# A nanobody against a DUF3791 domain-containing protein

The target is a DUF3791 domain-containing protein from Oscillospiraceae, or possibly one domain of it. The binder is a 118-residue nanobody, numbered sequentially rather than by an antibody scheme.

Target sequence: MSRETTEFVIYIINEVANTRGLYPSKVYKVMESTGCISKYLIPFYDVLHSMSSQSVVEDVLEYVTSRGESL

Starting nanobody: EVQLVESGGGLVQPGGSLRLSCTASGMISVIKFIGWYRQAPGNQRELAATIISDGYIVYADSVKGRFTISRDKNTVYLQMNSLKPEDTAVYYCHLFASRGSRDLDAYWGQGTQVTVSS

The two are predicted to dock like this:
């Protein structure tokens, strides 16, 4: 995983955490367990980093909810 | 269920052109983005071109000015001009979309081979 992709993943985790008032460690665990990191953020980095962070955060929340989790 | 059907691949000489098409079928509520990735032998799958739901288009640097992506409803096209040997790859149609409420996922076609060789 490239440095840019790693930095993007960390950035999105913190943006979700700030948006929902949660600890980043909680957000990370949910995003990891649902495959949001390995199957969404990493493979589609080249598309996602061109989107607004707000749009990506909304889609992350929908992605984890689709898999039975809540943030 | 969602299905992606690609067509338009083939063998072409350097400098030639091909037009790929992909139709997404099944119950699709909201398309977040739709486009094309490609994978050459021994390489990782990489972006070629994608259209985001607001109409913004992302191209890989390696194809800018030569490839044009367009969309008509659930069909996406990739016009590939000035083809080079390094464009040889399997091209995969890709869809990120929700099917009804809170069913967001990624879908891939089976791929279509593009070979640029003299």
């Amino acid at each position: 995983m490239s440095r840019e992709t790693t930095e993007f993943v960390i950035y999105i985790i913190n943006e979700v955490a700030n948006t929902r008032g949660l600890y980043p460690s909680k957000v990370y665990k949910v995003m990891e367990s649902t495959g949001c990191i390995s199957k969404y953020l990493i493979p589609f980095y080249d598309v996602l980093h061109s989107m607004s962070s707000q749009s990506v955060v909304e889609d992350v929340l929908e992605y984890v909810t689709s898999r039975g989790e809540s943030l | 269920e969602v299905q992606l059907v690609e067509s338009g691949g083939g063998l072409v000489q350097p400098g030639g052109s091909l037009r790929l098409s992909c139709t997404a079928s099944g119950m699709i509520s909201v398309i977040k983005f739709i486009g094309w990735y490609r994978q050459a032998p021994g390489n990782q799958r990489e972006l070629a071109a994608t259209i985001i739901s607001d109409g913004y288009i992302v191209y890989a640097d390696s194809v800018k000015g030569r490839f044009t992506i367009s969309r008509d409803k659930n069909t996406v096209y990739l016009q590939m001009n000035s083809l080079k040997p390094e464009d040889t790859a399997v091209y995969y149609c890709h869809l990120f979309a929700s099917r009804g409420s809170r069913d967001l996922d990624a879908y891939w076609g089976q791929g279509t081979q593009v070979t640029v060789s003299s």

The starting design lies against a largely helical surface. Its Phe33, Tyr37, Leu47, Thr50, Ile52, Ala106 and Trp108 gather around a hydrophobic patch formed by target Phe44, Val47, Leu48 and Met51. Lys32, in CDR1, pairs with target Asp59 and Glu62. In CDR3, Phe96 rests on target Tyr40 and Tyr63, residues 102 to 104 make backbone hydrogen bonds to target Ser66, and Asp105 pairs with target Arg67.

All structures and outcomes here come from computational prediction, not from an assay. Each mutant is built on and compared with the reference, the best design so far.

## I52L, S98K and L104M

Should I52L, S98K and L104M be made, predicted recognition of the target deteriorates sharply. Lys98 gains a salt bridge to target Glu62, but Leu52 in CDR2 loses target Val47. Met104 packs much as leucine does, yet all three CDR3 backbone bonds to target Ser66 disappear. These losses may outweigh the new charge pair.

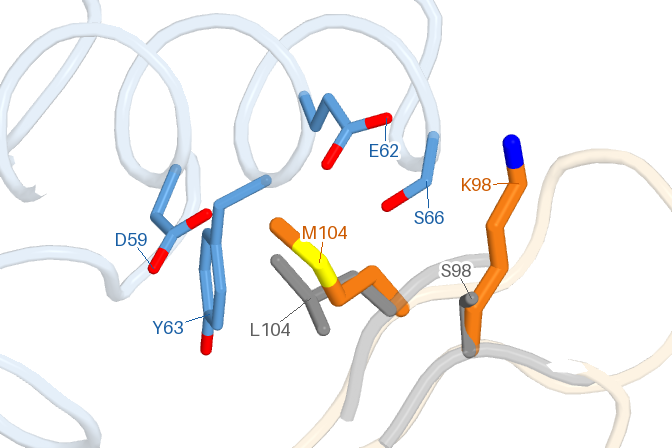
L104M and S98K near target Asp59, Glu62, Tyr63 and Ser66, with old side chains gray, new ones orange and target residues blue. Here and below, any dashes link polar atoms that lie close in one sampled model; some don't hold up in repeat predictions, and the text doesn't count them.

## K32N, I52L and Y56D

The expectation is that K32N, I52L and Y56D greatly weaken binding. Neutral Asn32 hydrogen-bonds to target Asp59 but cannot replace two salt bridges. Leu52 again misses target Val47, and Asp56 in CDR2 finds no stable partner. Ser98 gains a hydrogen bond to target Glu62, while residues 102 and 103 release target Ser66.

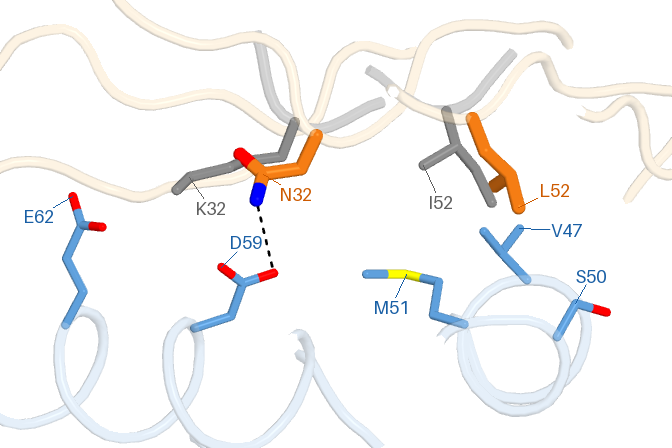
I52L and K32N with target Val47, Ser50, Met51, Asp59 and Glu62.

## I52L and L104I

If I52L and L104I are introduced, the computed verdict for binding is impairment. Each substitution merely moves a branch point. Leu52 keeps only target Met51, Ile104 loses target Asp59, and the backbone bonds to target Ser66 vanish. Shape evidently matters even where hydrophobicity is conserved.

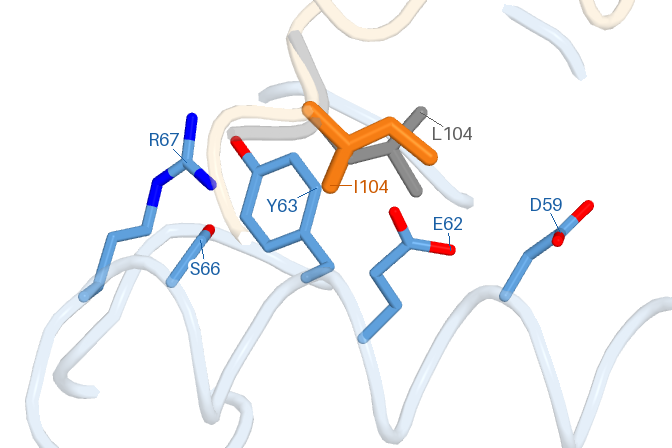
L104I with target Asp59, Glu62, Tyr63, Ser66 and Arg67.

## F33Y, R102Y and D105G

With F33Y, R102Y and D105G, modelled recognition falls steeply. No reliable complex emerges, so the new contacts are unknown. Tyr33 would bring a hydroxyl toward the target's hydrophobic patch, and Gly105 cannot pair with target Arg67, but neither can be singled out.

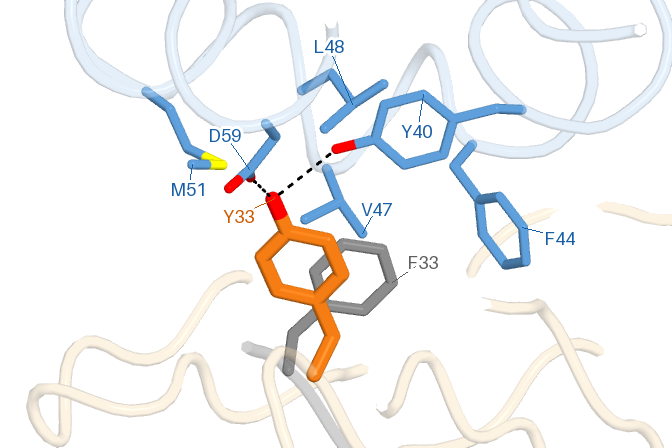
F33Y with target Tyr40, Phe44, Val47, Leu48, Met51 and Asp59.

## F33H and L104F

F33H and L104F are expected to weaken binding greatly. The more polar His33 hydrogen-bonds to target Tyr40 and keeps target Phe44, but abandons target Val47 and Leu48. Phe104 loses target Asp59, Tyr63 and Ser66, suggesting that a rigid ring fits poorly where leucine sits.

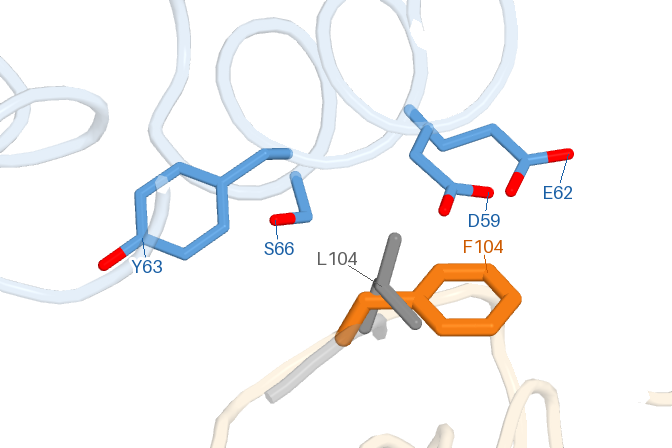
L104F with target Asp59, Glu62, Tyr63 and Ser66.

## I52V and D105Q

For I52V and D105Q, the predicted verdict is severe impairment. Val52, one carbon shorter, retains target Met51 but not Val47. Uncharged Gln105 only grazes target Arg67, where aspartate forms a salt bridge. Two backbone bonds to target Ser66 also go, so both ends of the interface appear loosened.

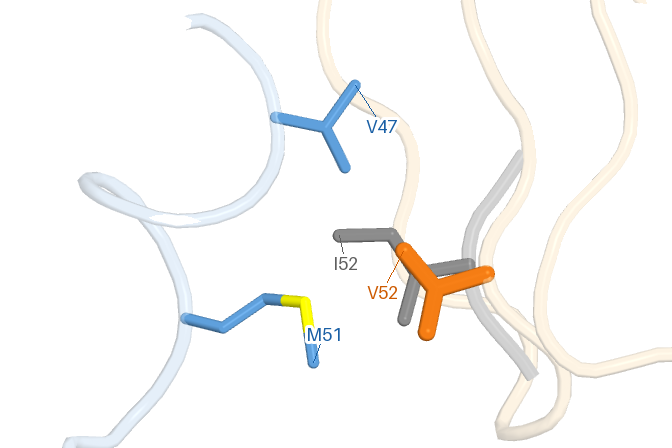
I52V with target Val47 and Met51.

## S98T, D103Y and L104R

Should S98T, D103Y and L104R be made, computed recognition deteriorates markedly. Thr98 changes little, and Tyr103 trades a backbone bond to target Ser66 for packing. Arg104 holds no lasting contact, perhaps because its long, charged side chain cannot settle into leucine's place. Lys32 also loses its bridge to target Glu62.

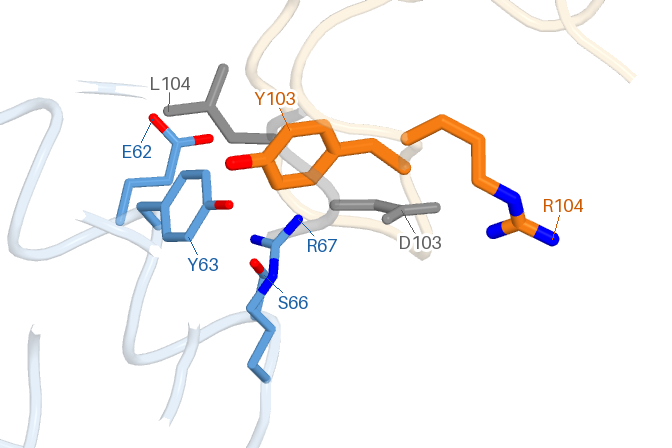
L104R and D103Y with target Glu62, Tyr63, Ser66 and Arg67, the old binder overlaid on the new pose.

## K32Y, Y56D and F96M

The forecast is that K32Y, Y56D and F96M weaken binding drastically. The mutant has no dependable placement. Plausible causes are the loss of Lys32's charge and of the Phe96 ring that lies against target Tyr40 and Tyr63.

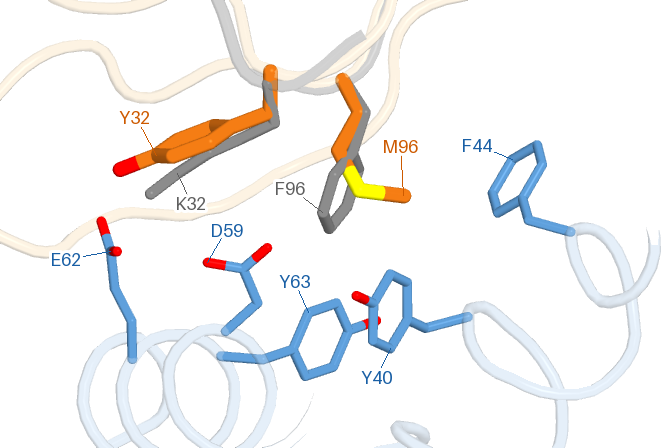
F96M and K32Y, overlaid on the earlier pose, with target Tyr40, Phe44, Asp59, Glu62 and Tyr63.

## I52V, Y56M and L104K

If I52V, Y56M and L104K are introduced, predicted binding is heavily impaired. Met56 gains packing on target Ser50 and Met51, but Val52 scarcely reaches its partners. Lys104 gives up leucine's packing and pairs with target Glu62, which Lys32 releases. That salt bridge thus seems transferred rather than added.

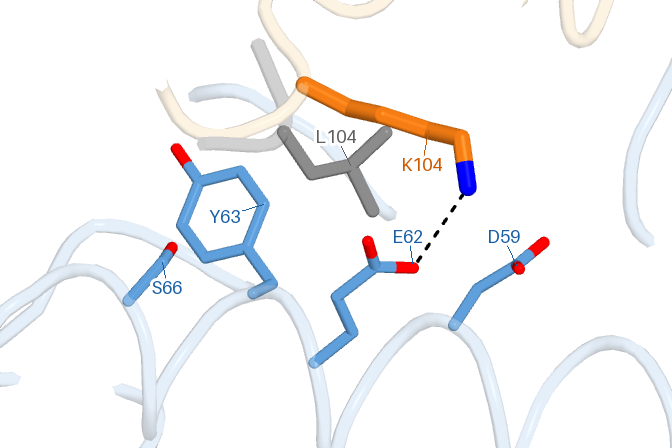
L104K with target Asp59, Glu62, Tyr63 and Ser66.

## F33N, F96W and D103N

With F33N, F96W and D103N, predicted recognition drops sharply. The binding geometry is too uncertain for contacts to explain the result. Asn33 offers little to a hydrophobic patch, and Trp96 may be too bulky beside the target's tyrosines.

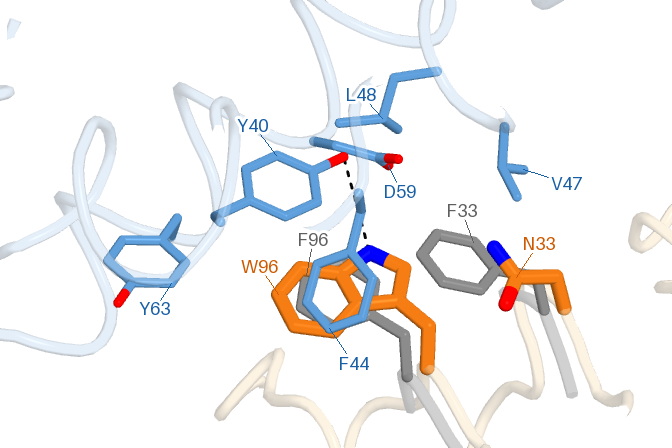
F96W and F33N with target Tyr40, Phe44, Val47, Leu48, Asp59 and Tyr63.

## V58I, S98K and A106V

The expectation is that V58I, S98K and A106V strengthen binding. Ile58 in CDR2 reaches target Val47, although binder Leu47 lets go of it. Lys98 packs and pairs with target Glu62, and Val106 adds target Tyr40 to alanine's contact with target Phe44. Modest enlargement seems to fill spare room at the edges. Lys98 also occurs in the first mutant, so it is no guarantee of a gain. All three substitutions enter the reference.

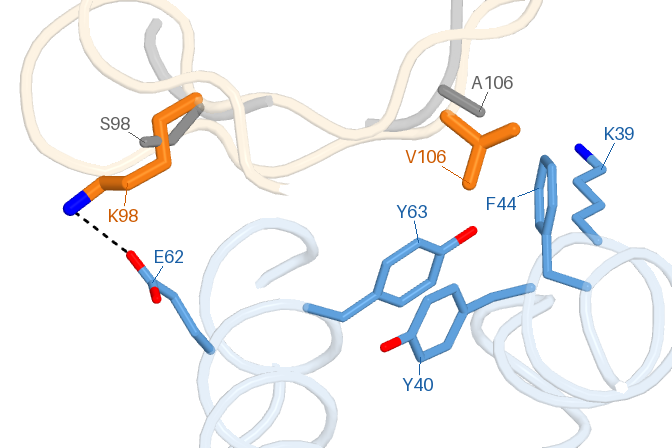
A106V and S98K with target Lys39, Tyr40, Phe44, Glu62 and Tyr63.

## I58F and H94F

For I58F and H94F, the computed verdict is weaker binding. Phe58 leaves target Val47 and only brushes target Asp46, while Phe94 in CDR3 touches target Phe44 just as histidine does. The added aromatic bulk brings neither position a new packing partner.

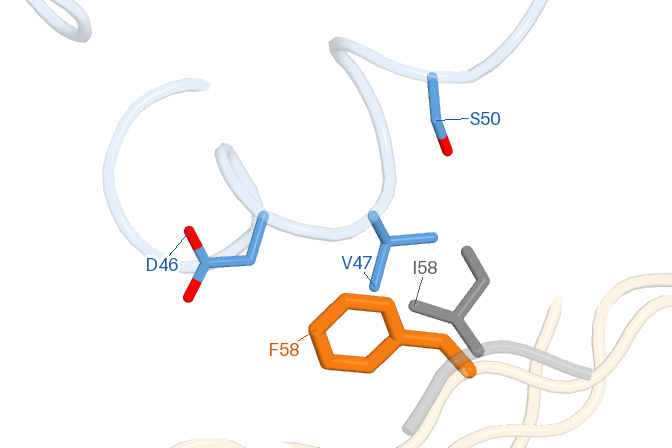
I58F with target Asp46, Val47 and Ser50.

## S53G, Y56R and R102G

Should S53G, Y56R and R102G be made, predicted recognition improves. Arg56 hydrogen-bonds to the backbone of target Ser50, where tyrosine has no firm contact. Position 53 in CDR2 remains unengaged, and Gly102 gives up a backbone bond to target Ser66, against which Asp103 now packs. The glycines may let the loops relax, though the contacts explain the gain only partly. This mutant becomes the reference.

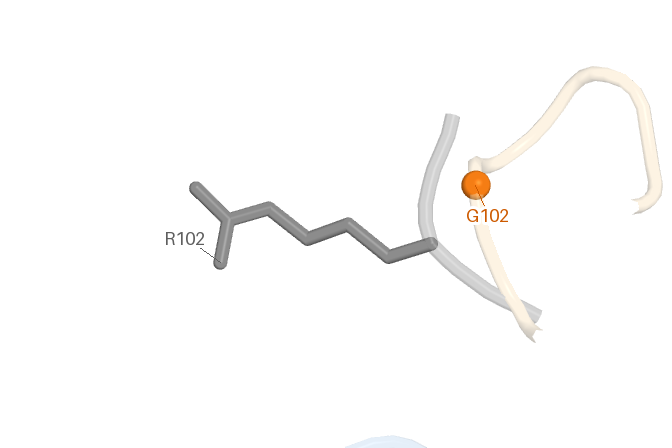
R102G, with no target residue close enough to be drawn.

## F33W, I58V and F96Y

F33W, I58V and F96Y are expected to weaken binding considerably. Trp33 loses target Leu48, Val58 shifts from target Val47 to Ser50, and Tyr96 keeps target Tyr40 but loses Asp59 and Tyr63. Binder Lys32 and Leu104 also stop packing on target Asp59, as though the larger side chains prop the surfaces apart.

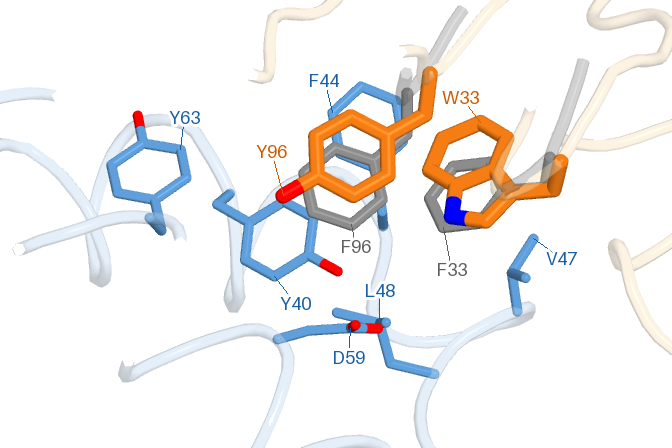
F33W and F96Y with target Tyr40, Phe44, Val47, Leu48, Asp59 and Tyr63.

## F33L and D103L

If F33L and D103L are introduced, the predicted verdict is improvement. Leu33 gives up target Tyr40 and Leu48 but keeps Phe44 and Val47, so a ring is not essential here. Leu103 packs on target Ser66 and Arg67, and Asp105 gains a salt bridge to target Lys39. A smaller, still nonpolar residue at 33 may let CDR3 seat better, though the two effects cannot be separated. Both substitutions join the reference.

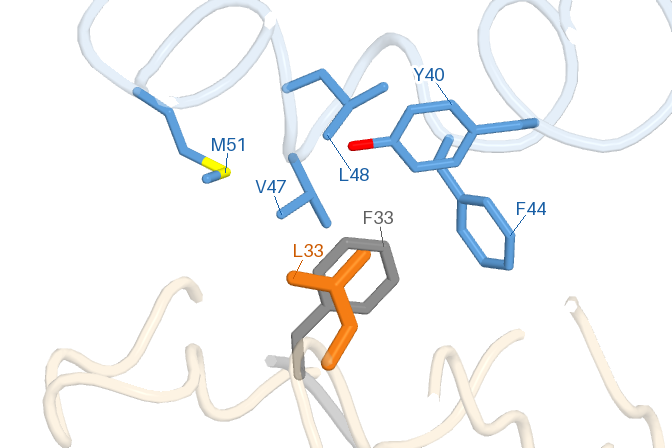
F33L with target Tyr40, Phe44, Val47, Leu48 and Met51.

## K32L and R56L

With K32L and R56L, modelled recognition deteriorates severely. No trustworthy arrangement is found. Arg56 only skims the target in the reference, which makes the loss of Lys32's salt bridges to target Asp59 and Glu62 the likelier cause.

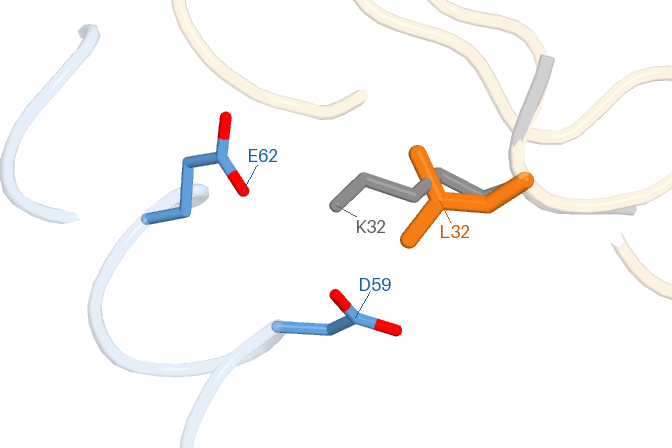
K32L, overlaid on the earlier pose, with target Asp59 and Glu62.

## The resulting design and the target's preferences

The best design carries F33L, S53G, Y56R, V58I, S98K, R102G, D103L and A106V. It has a confidently modelled interface and is predicted to bind far better than the start.

Final nanobody: EVQLVESGGGLVQPGGSLRLSCTASGMISVIKLIGWYRQAPGNQRELAATIIGDGRIIYADSVKGRFTISRDKNTVYLQMNSLKPEDTAVYYCHLFAKRGSGLLDVYWGQGTQVTVSS

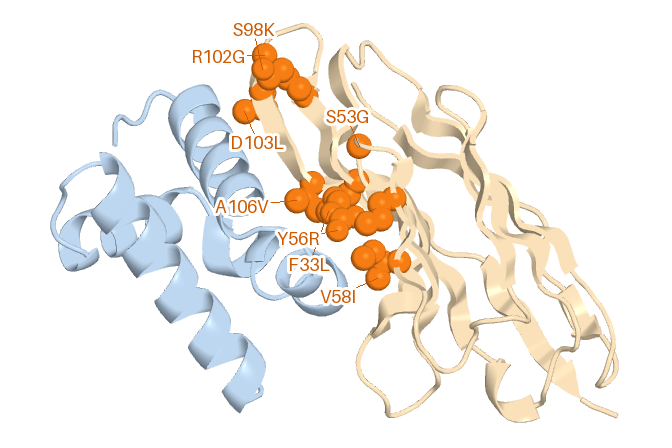
The whole final complex, target pale blue and binder pale orange, with side chains that differ from the start as orange spheres.

Since every mutant combines substitutions, preferences at single positions are inferences. Over target Phe44 and Val47, the predictions favor fitted nonpolar side chains: leucine at binder position 33, isoleucine at 52 and valine at 106, supported by framework Tyr37, Leu47 and Trp108. Phenylalanine at 96 suits target Tyr40 and Tyr63. Leucines at 103 and 104 cover the target from Glu62 to Arg67, with the backbone of 104 bonded to target Ser66 and Arg67.

Around this packing, the predictions favor complementary charge: lysines at 32 and 98 for the target's Asp59 and Glu62, and aspartate at 105 for its Lys39 and Arg67. They disfavor neutralizing 32 or 105, placing polar or larger side chains at 33, and replacing Ile52, Phe96 or Leu104, even with close chemical relatives.